Interviewer: A tyrosine on a helix sits amid the site on our target, a CRM domain-containing protein from Lacticaseibacillus.

The target sequence is: MLTGKQKRFLRAQGNTLKPLVILGKNGLTPTLVQSVAAAIEAHELVKINLLPTTEDTPKAVGDYLVEAIGGLQVAQTIGHTVLVYKPAFNPDHRKLSVEVAKL

The starting nanobody, numbered sequentially like the target, is: EVQLVESGGGLVQPGGSLRLSCAASGFNIKDALYIGWVRRAPGKGEELVARLIPLNGKTYYADSVKGRFTISADISKNTAYLQMNSLRVEDTAVYYCARARGGGFRPTKFNIWGQGTLVTVSS

Co-folded model of the target and the binder:
């Protein structure tokens, strides 16, 4: 579970991220969830943007992803975005999570 | 036509068991975000009893049924199940199968519902 200090660090890192995942009219789907899982293994921190046509809320999206993808945590929900974090399983991808662990 | 059809309800004594089935047609259960069971007792609101994420098999149970009820799905038969053990009078309700395609944990997020099957637990 992320501490307040760790969440603050991740939010700062996320401020400059471009959304890797965009939710449109169809909202959250199993295929999109699998895409998030792949992206977060590669990058450890992923920003998801919800277009105005999406019925889902950032909170609902975050809650589902935490349940559907083991080890995933929500660092921020603000405006139309969700910032999610998961340490990579592959040690070669563990760059951000190494810094998070020092906090 | 997208449908969910429940079966398996009936009259049972306290301590007994029932198995509810929910046959889906017009869509594949594997493509739902959640499949769930919601019950409505006389004079009470809706209660989410159990739900399943077909993608990874993860389940949720209401505290009132945890340890007694088990939700499952058979993708090859496109059918979900609710195994209800150690039934109590308080479990008496109409049980509905439901599908959600949106996120969130609320009965109002289910968008396809069955007609319901009555479970009566009585001496």
């Amino acid at each position: 579970m992320l501490t307040g200090k760790q969440k603050r660090f991740l939010r700062a890192q996320g401020n400059t991220l471009k959304p890797l995942v965009i939710l449109g009219k169809n909202g959250l789907t199993p295929t999109l969830v699998q895409s998030v899982a792949a992206a977060i293994e590669a990058h450890e921190l992923v920003k998801i943007n919800l277009l105005p046509t999406t019925e889902d809320t950032p909170k609902a999206v975050g809650d589902y992803l935490v349940e559907a993808i083991g080890g995933l945590q929500v660092a921020q929900t603000i405006g139309h975005t969700v910032l999610v974090y998961k340490p990579a399983f592959n040690p070669d991808h563990r760059k951000l999570s190494v810094e998070v662990a020092k906090l | 036509e997208v449908q969910l059809v429940e079966s398996g309800g009936g009259l049972v004594q306290p301590g007994g068991s029932l198995r509810l089935s929910c046959a889906a047609s017009g869509f594949n259960i594997k493509d739902a975000l959640y499949i769930g069971w919601v019950r409505r007792a006389p004079g009470k609101g809706e209660e989410l009893v159990a739900r399943l994420i077909p993608l990874n098999g993860k389940t949720y149970y209401a505290d009132s049924v945890k340890g007694r009820f088990t939700i499952s799905a058979d993708i090859s038969k496109n059918t979900a199940y609710l195994q209800m053990n150690s039934l109590r009078v308080e479990d008496t309700a109409v049980y509905y199968c439901a599908r959600a395609r949106g996120g969130g944990f609320r009965p109002t997020k289910f968008n396809i519902w069955g007609q319901g099957t009555l479970v009566t637990v009585s001496s």

How do they meet?

Designer: Every structure and binding outcome here is a computational prediction, not a measurement. That tyrosine, Tyr64, lies against the binder's Leu33 and Tyr34 in the CDR1 loop and Ile53 in CDR2. CDR2 also meets target Glu67, while CDR3 reaches target Asp56.

Interviewer: What about aspartate 31 to valine and tyrosine 34 to tryptophan, in CDR1?

Designer: Asp31 grazes target Pro30, and Tyr34 rests on target Tyr64. Predicted binding is about the same, so the parent sequence stays. Both replacements keep those contacts, suggesting either aromatic ring serves.

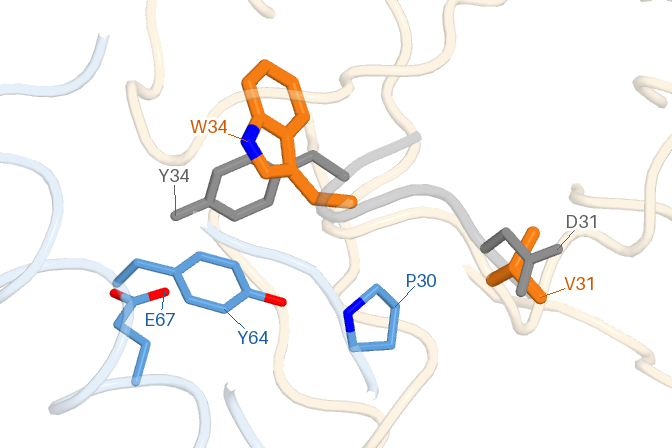
Tyrosine 34 to tryptophan and aspartate 31 to valine, with old side chains gray, new ones orange, and target Pro30, Tyr64 and Glu67 blue. Each close-up shows one of several predicted models, with close polar atoms joined by dashes; some don't hold up in repeat predictions, and the text doesn't count them.

Interviewer: And alanine 32 to glycine with glycine 104 to methionine?

Designer: Ala32 brushes target Pro30; Gly104, in CDR3, has no stable contact. The pair is computed to be neutral and is dropped. Met104 lies against target Asp56 and Ala60, so added contact need not mean improvement.

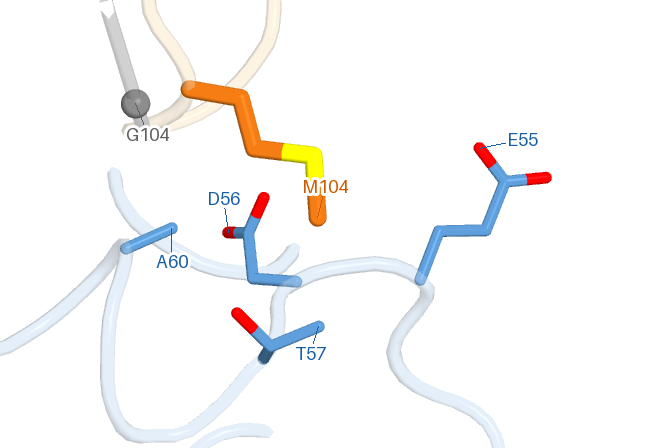
Glycine 104 to methionine, near target Asp56 and Ala60.

Interviewer: Isoleucine 53 to proline, leucine 55 to glutamine and glycine 103 to glutamate?

Designer: Ile53 touches target Tyr64 and Glu67, Leu55 covers target Val33 and Gln34, and Gly103's backbone hydrogen-bonds to target Asp56. The result is a large predicted loss, with no reliable placement of the binder. Proline may distort CDR2, glutamine may weaken hydrophobic packing, or glutamate may repel the aspartate.

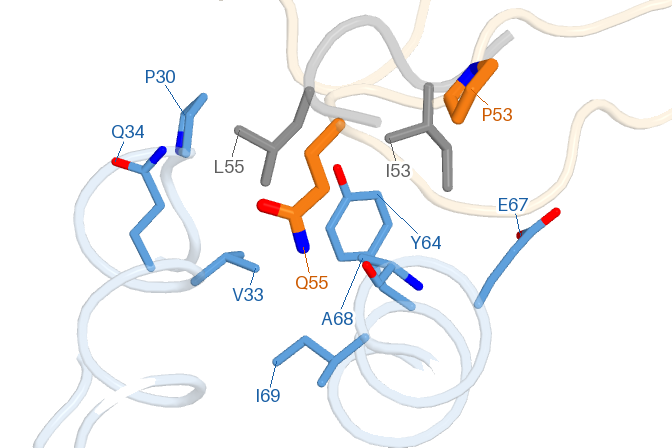
Leucine 55 to glutamine and isoleucine 53 to proline, overlaid on the parent pose near target Val33, Gln34 and Tyr64.

Interviewer: What of lysine 30 to isoleucine, arginine 51 to tyrosine and isoleucine 53 to asparagine?

Designer: Lys30 skims target Pro30, Arg51 forms a salt bridge with target Glu67, and Ile53 leans on that glutamate and target Tyr64. This design is predicted to bind much more weakly. Its pose is uncertain, but losing a charge pair and a hydrophobic contact could explain the result.

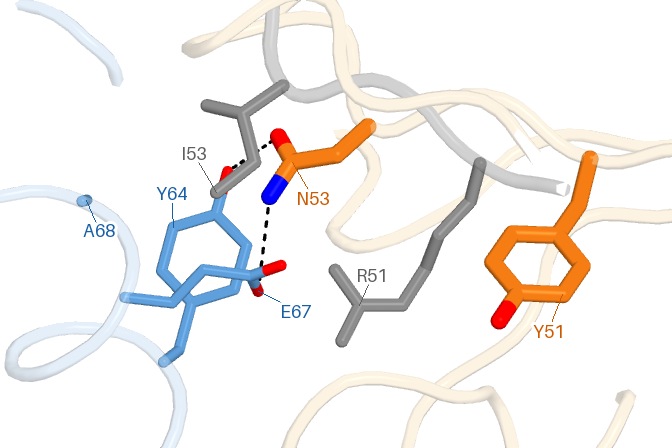
Isoleucine 53 to asparagine and arginine 51 to tyrosine, with target Tyr64, Glu67 and Ala68.

Interviewer: Leucine 52 to isoleucine, lysine 58 to histidine and glycine 102 to leucine?

Designer: In CDR2, Leu52 has no lasting contact and Lys58 lies against target Glu67; in CDR3, Gly102 just reaches target Asp56. This is a predicted gain and becomes the parent sequence. Leu102 nestles among target Leu28, Asp56, Ala60, Val61 and Tyr64, and His58 hydrogen-bonds to target Glu67. Binder Arg101 now bonds to the target's Leu28 backbone and pairs with its Asp56. Filling a mostly hydrophobic patch plausibly helps, though no edit is isolated.

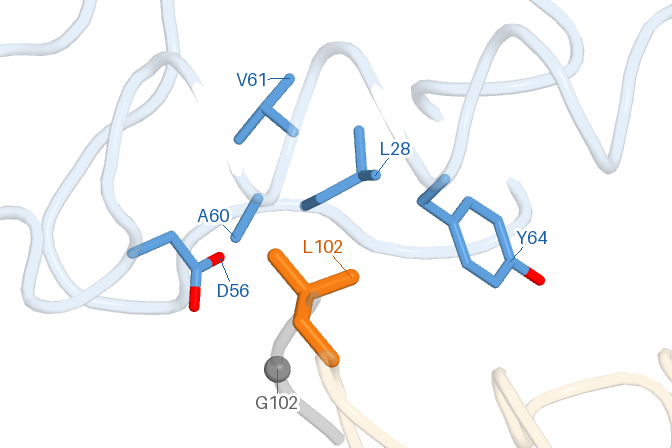
Glycine 102 to leucine, among target Leu28, Asp56, Ala60, Val61 and Tyr64.

Interviewer: How about asparagine 28 to proline?

Designer: This CDR1 asparagine has no regular target partner. Predicted binding hardly changes, and the edit is left out. Proline finds no partner either.

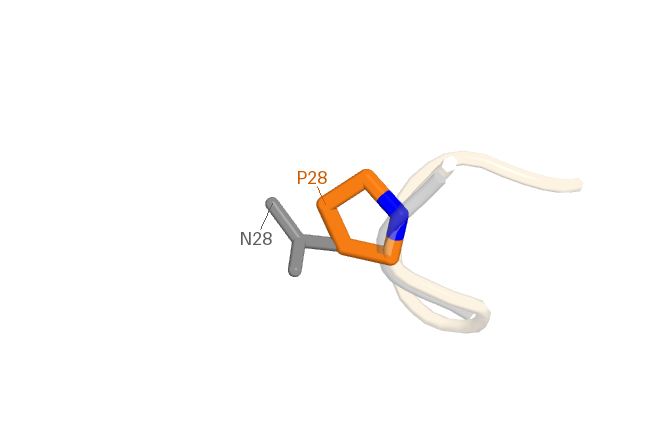
Asparagine 28 to proline, with no target residue close enough to draw.

Interviewer: And arginine 101 to histidine?

Designer: Arg101 holds the target's Leu28 backbone and Asp56. The edit is computed to be favorable and is kept. His101 only hydrogen-bonds to target Asp56, while binder Phe110 settles against target Glu55. CDR3 may sit better overall, but the contacts don't clearly explain why giving up a salt bridge helps.

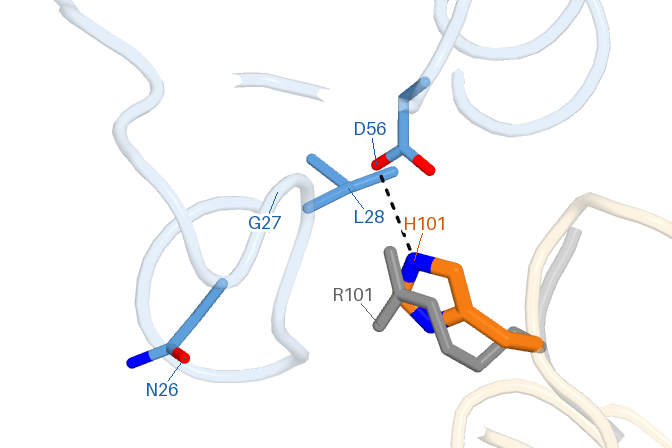
Arginine 101 to histidine, near target Asn26, Leu28 and Asp56.

Interviewer: Arginine 51 to tyrosine with asparagine 56 to methionine?

Designer: Arg51 pairs with target Glu67, and Asn56 hydrogen-bonds to the backbone of target Glu67 and Ala68. The predicted loss is large. Tyr51 hydrogen-bonds to the glutamate without a charge, Met56 touches the alanine without the backbone bonds, and binder Leu55 leaves target Val33. Either lost polar interaction could be responsible.

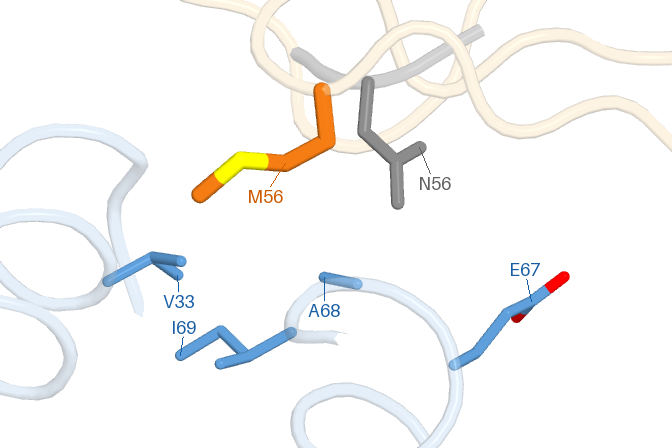
Asparagine 56 to methionine, beside target Val33, Glu67 and Ala68.

Interviewer: What happens with histidine 101 to arginine, leucine 102 to glycine and threonine 108 to serine?

Designer: His101 bonds to target Asp56, Leu102 fills the hydrophobic patch, and Thr108 has no consistent contact. The design is predicted to bind far more weakly. The binder shifts, Gly102 only grazes the patch, and Arg101 holds nothing. Arginine also lacks contacts beside glycine in the starting design, so Leu102 may anchor this loop.

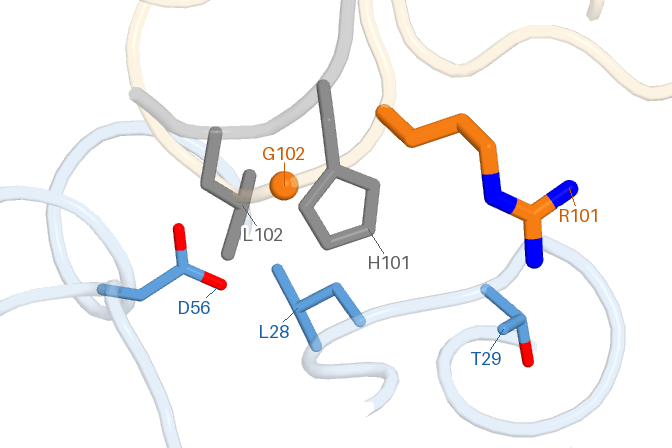
Leucine 102 to glycine and histidine 101 to arginine, with the old binder overlaid on the new pose near target Leu28, Thr29 and Asp56.

Interviewer: Lysine 30 to phenylalanine, alanine 32 to glutamate and isoleucine 53 to valine?

Designer: Lys30 and Ala32 brush target Pro30; Ile53 meets target Tyr64 and Glu67. The combination is computed to be strongly unfavorable. Val53 keeps both partners, but the pose moves, and binder Leu33, Leu55 and Phe110 each lose packing. Glutamate may suit this acidic site poorly, though the cause is unresolved.

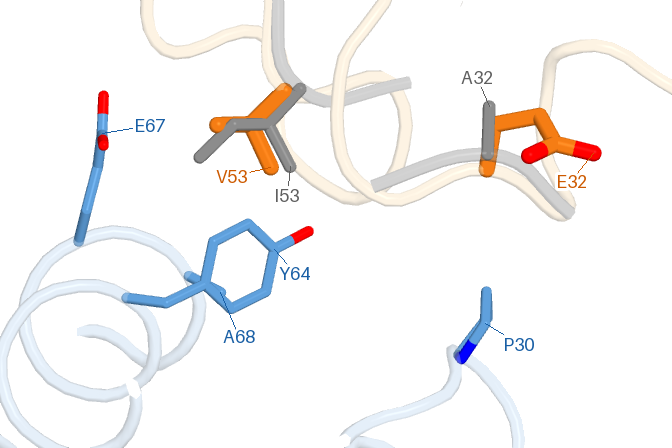
Isoleucine 53 to valine and alanine 32 to glutamate, near target Pro30, Tyr64 and Glu67.

Interviewer: What about phenylalanine 110 to serine?

Designer: Phe110, in CDR3, rests on target Glu55. The edit brings a predicted loss. Serine gives up that contact, probably because it is too short to replace the ring's broad surface.

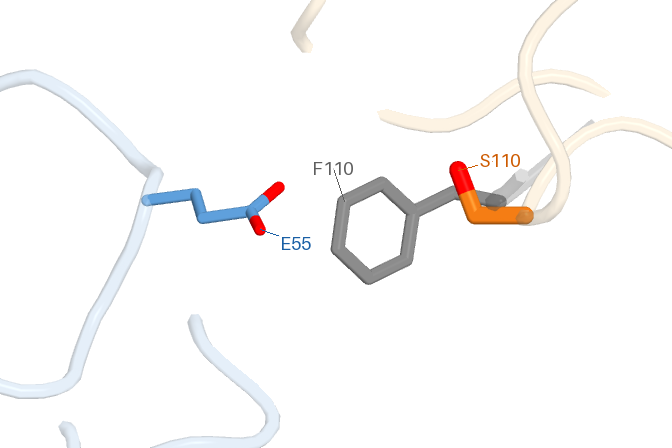
Phenylalanine 110 to serine, beside target Glu55.

Interviewer: And asparagine 28 to proline on the present parent sequence?

Designer: Binder Asn28 still has no firm contact. Computed binding is again essentially level, so asparagine stays. Proline also remains off the interface, which likely explains the tolerance.

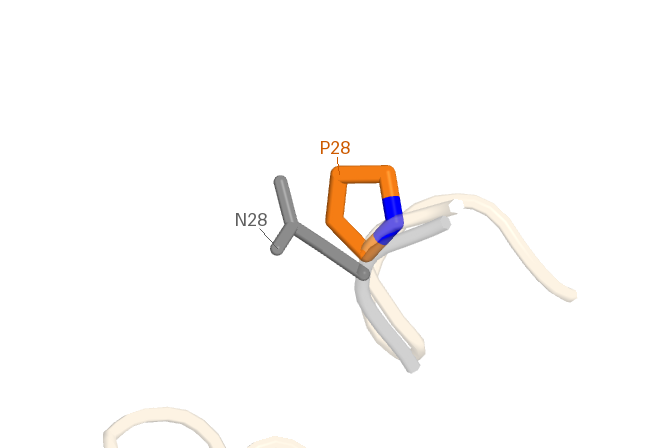
Asparagine 28 to proline, with no target residue in drawing range.

Interviewer: Leucine 55 to histidine, histidine 58 to serine and histidine 101 to glutamine?

Designer: Leu55 covers target Val33 and Gln34, while His58 and His101 bond to target Glu67 and Asp56 respectively. A large predicted loss follows. Ser58 preserves its bond, but His55 moves to target Ala68 and Gln101 disengages. Binder Leu33 and Phe110 also lose packing. Positions 55 and 101 seem the likelier causes.

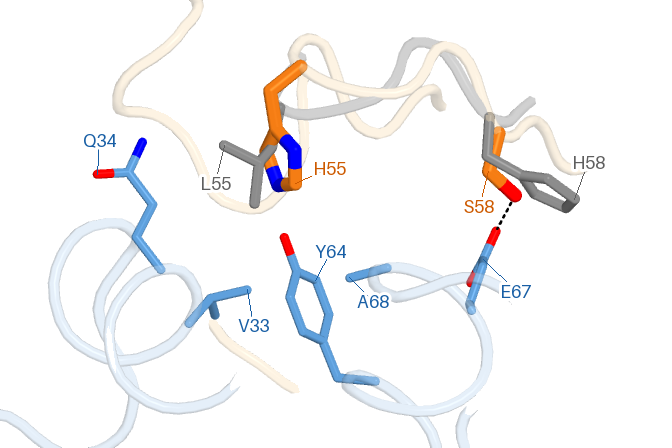
Leucine 55 to histidine and histidine 58 to serine, near target Val33, Gln34, Glu67 and Ala68.

Interviewer: How do leucine 33 to threonine and asparagine 56 to aspartate fare?

Designer: Leu33 spans target Leu28, Thr29, Pro30 and Tyr64, its backbone bonding to that tyrosine. Asn56 bonds to the target backbone at Glu67 and Ala68. Binding is predicted to be much weaker, and no dependable pose emerges. Threonine may cover too little, and aspartate cannot donate hydrogen bonds as asparagine does.

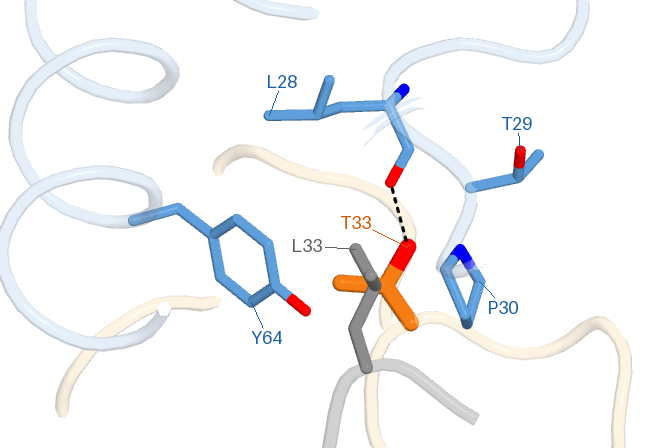
Leucine 33 to threonine, with target Leu28, Thr29, Pro30 and Tyr64.

Interviewer: Arginine 51 to glycine?

Designer: Arg51 makes the salt bridge to target Glu67. Removing it is computed to be unfavorable. Gly51 makes no contact, and binder Tyr34 picks up a hydrogen bond to the glutamate, but packing on target Leu28 and Glu55 is lost. The charge pair may help seat the whole binder.

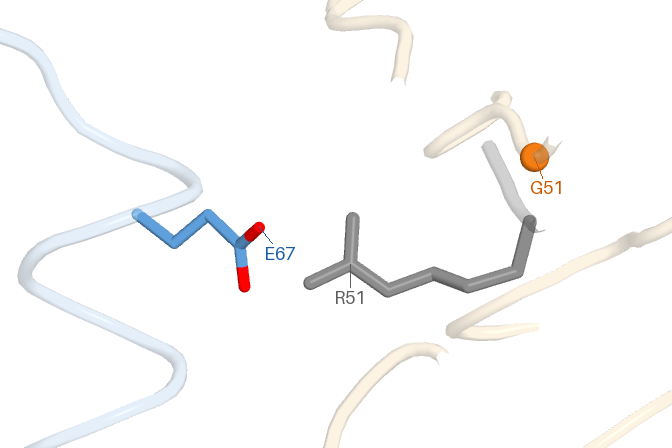
Arginine 51 to glycine, beside target Glu67.

Interviewer: And alanine 32 to serine with histidine 101 to arginine?

Designer: Ala32 skims target Pro30, and His101 bonds to target Asp56. This design is predicted to bind more tightly, and both edits are kept. Ser32 lightly touches target Pro30 and Tyr64. Arg101 bonds to the backbone of target Asn26 and Leu28 and forms salt bridges with target Glu55 and Asp56. Histidine outperforms arginine alongside Ala32, so serine may enable this richer network, though the contacts don't show how.

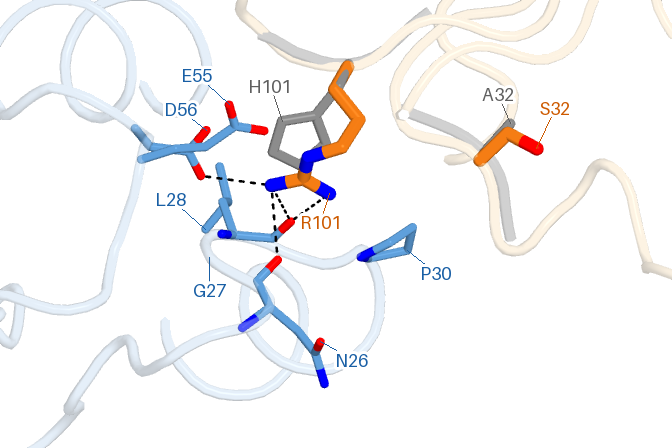
Histidine 101 to arginine and alanine 32 to serine, near target Asn26, Leu28, Pro30, Glu55 and Asp56.

Interviewer: Which design is best overall?

Designer: That one, a large predicted gain over the start. It carries alanine 32 to serine, leucine 52 to isoleucine, lysine 58 to histidine and glycine 102 to leucine.

Its sequence is: EVQLVESGGGLVQPGGSLRLSCAASGFNIKDSLYIGWVRRAPGKGEELVARIIPLNGHTYYADSVKGRFTISADISKNTAYLQMNSLRVEDTAVYYCARARLGGFRPTKFNIWGQGTLVTVSS

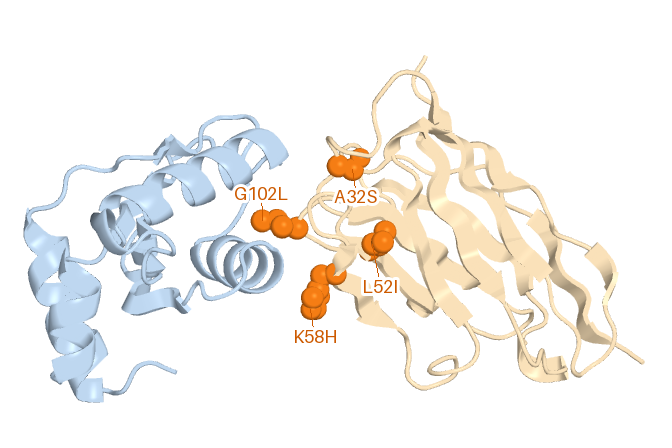
The final complex, with the target pale blue, the binder pale orange and side chains differing from the start as orange spheres.

Interviewer: What does this target want from a binder?

Designer: The predictions favor hydrophobic side chains around target Tyr64: Leu33, Ile53, Leu102 and an aromatic ring at 34. Farther out, they favor Leu55 against target Val33 and Gln34, and Phe110 against target Glu55.

They also favor positive charges and hydrogen-bond donors facing the acids: Arg51 and His58 for target Glu67, Asn56 for the adjoining backbone, and position 101 for target Asp56, best as arginine accompanied by Ser32 and Leu102.

They disfavor stripping away Arg51 or Phe110. Making the hydrophobic positions smaller or more polar, or adding acidic residues, also looks costly, though that evidence comes only from combined edits.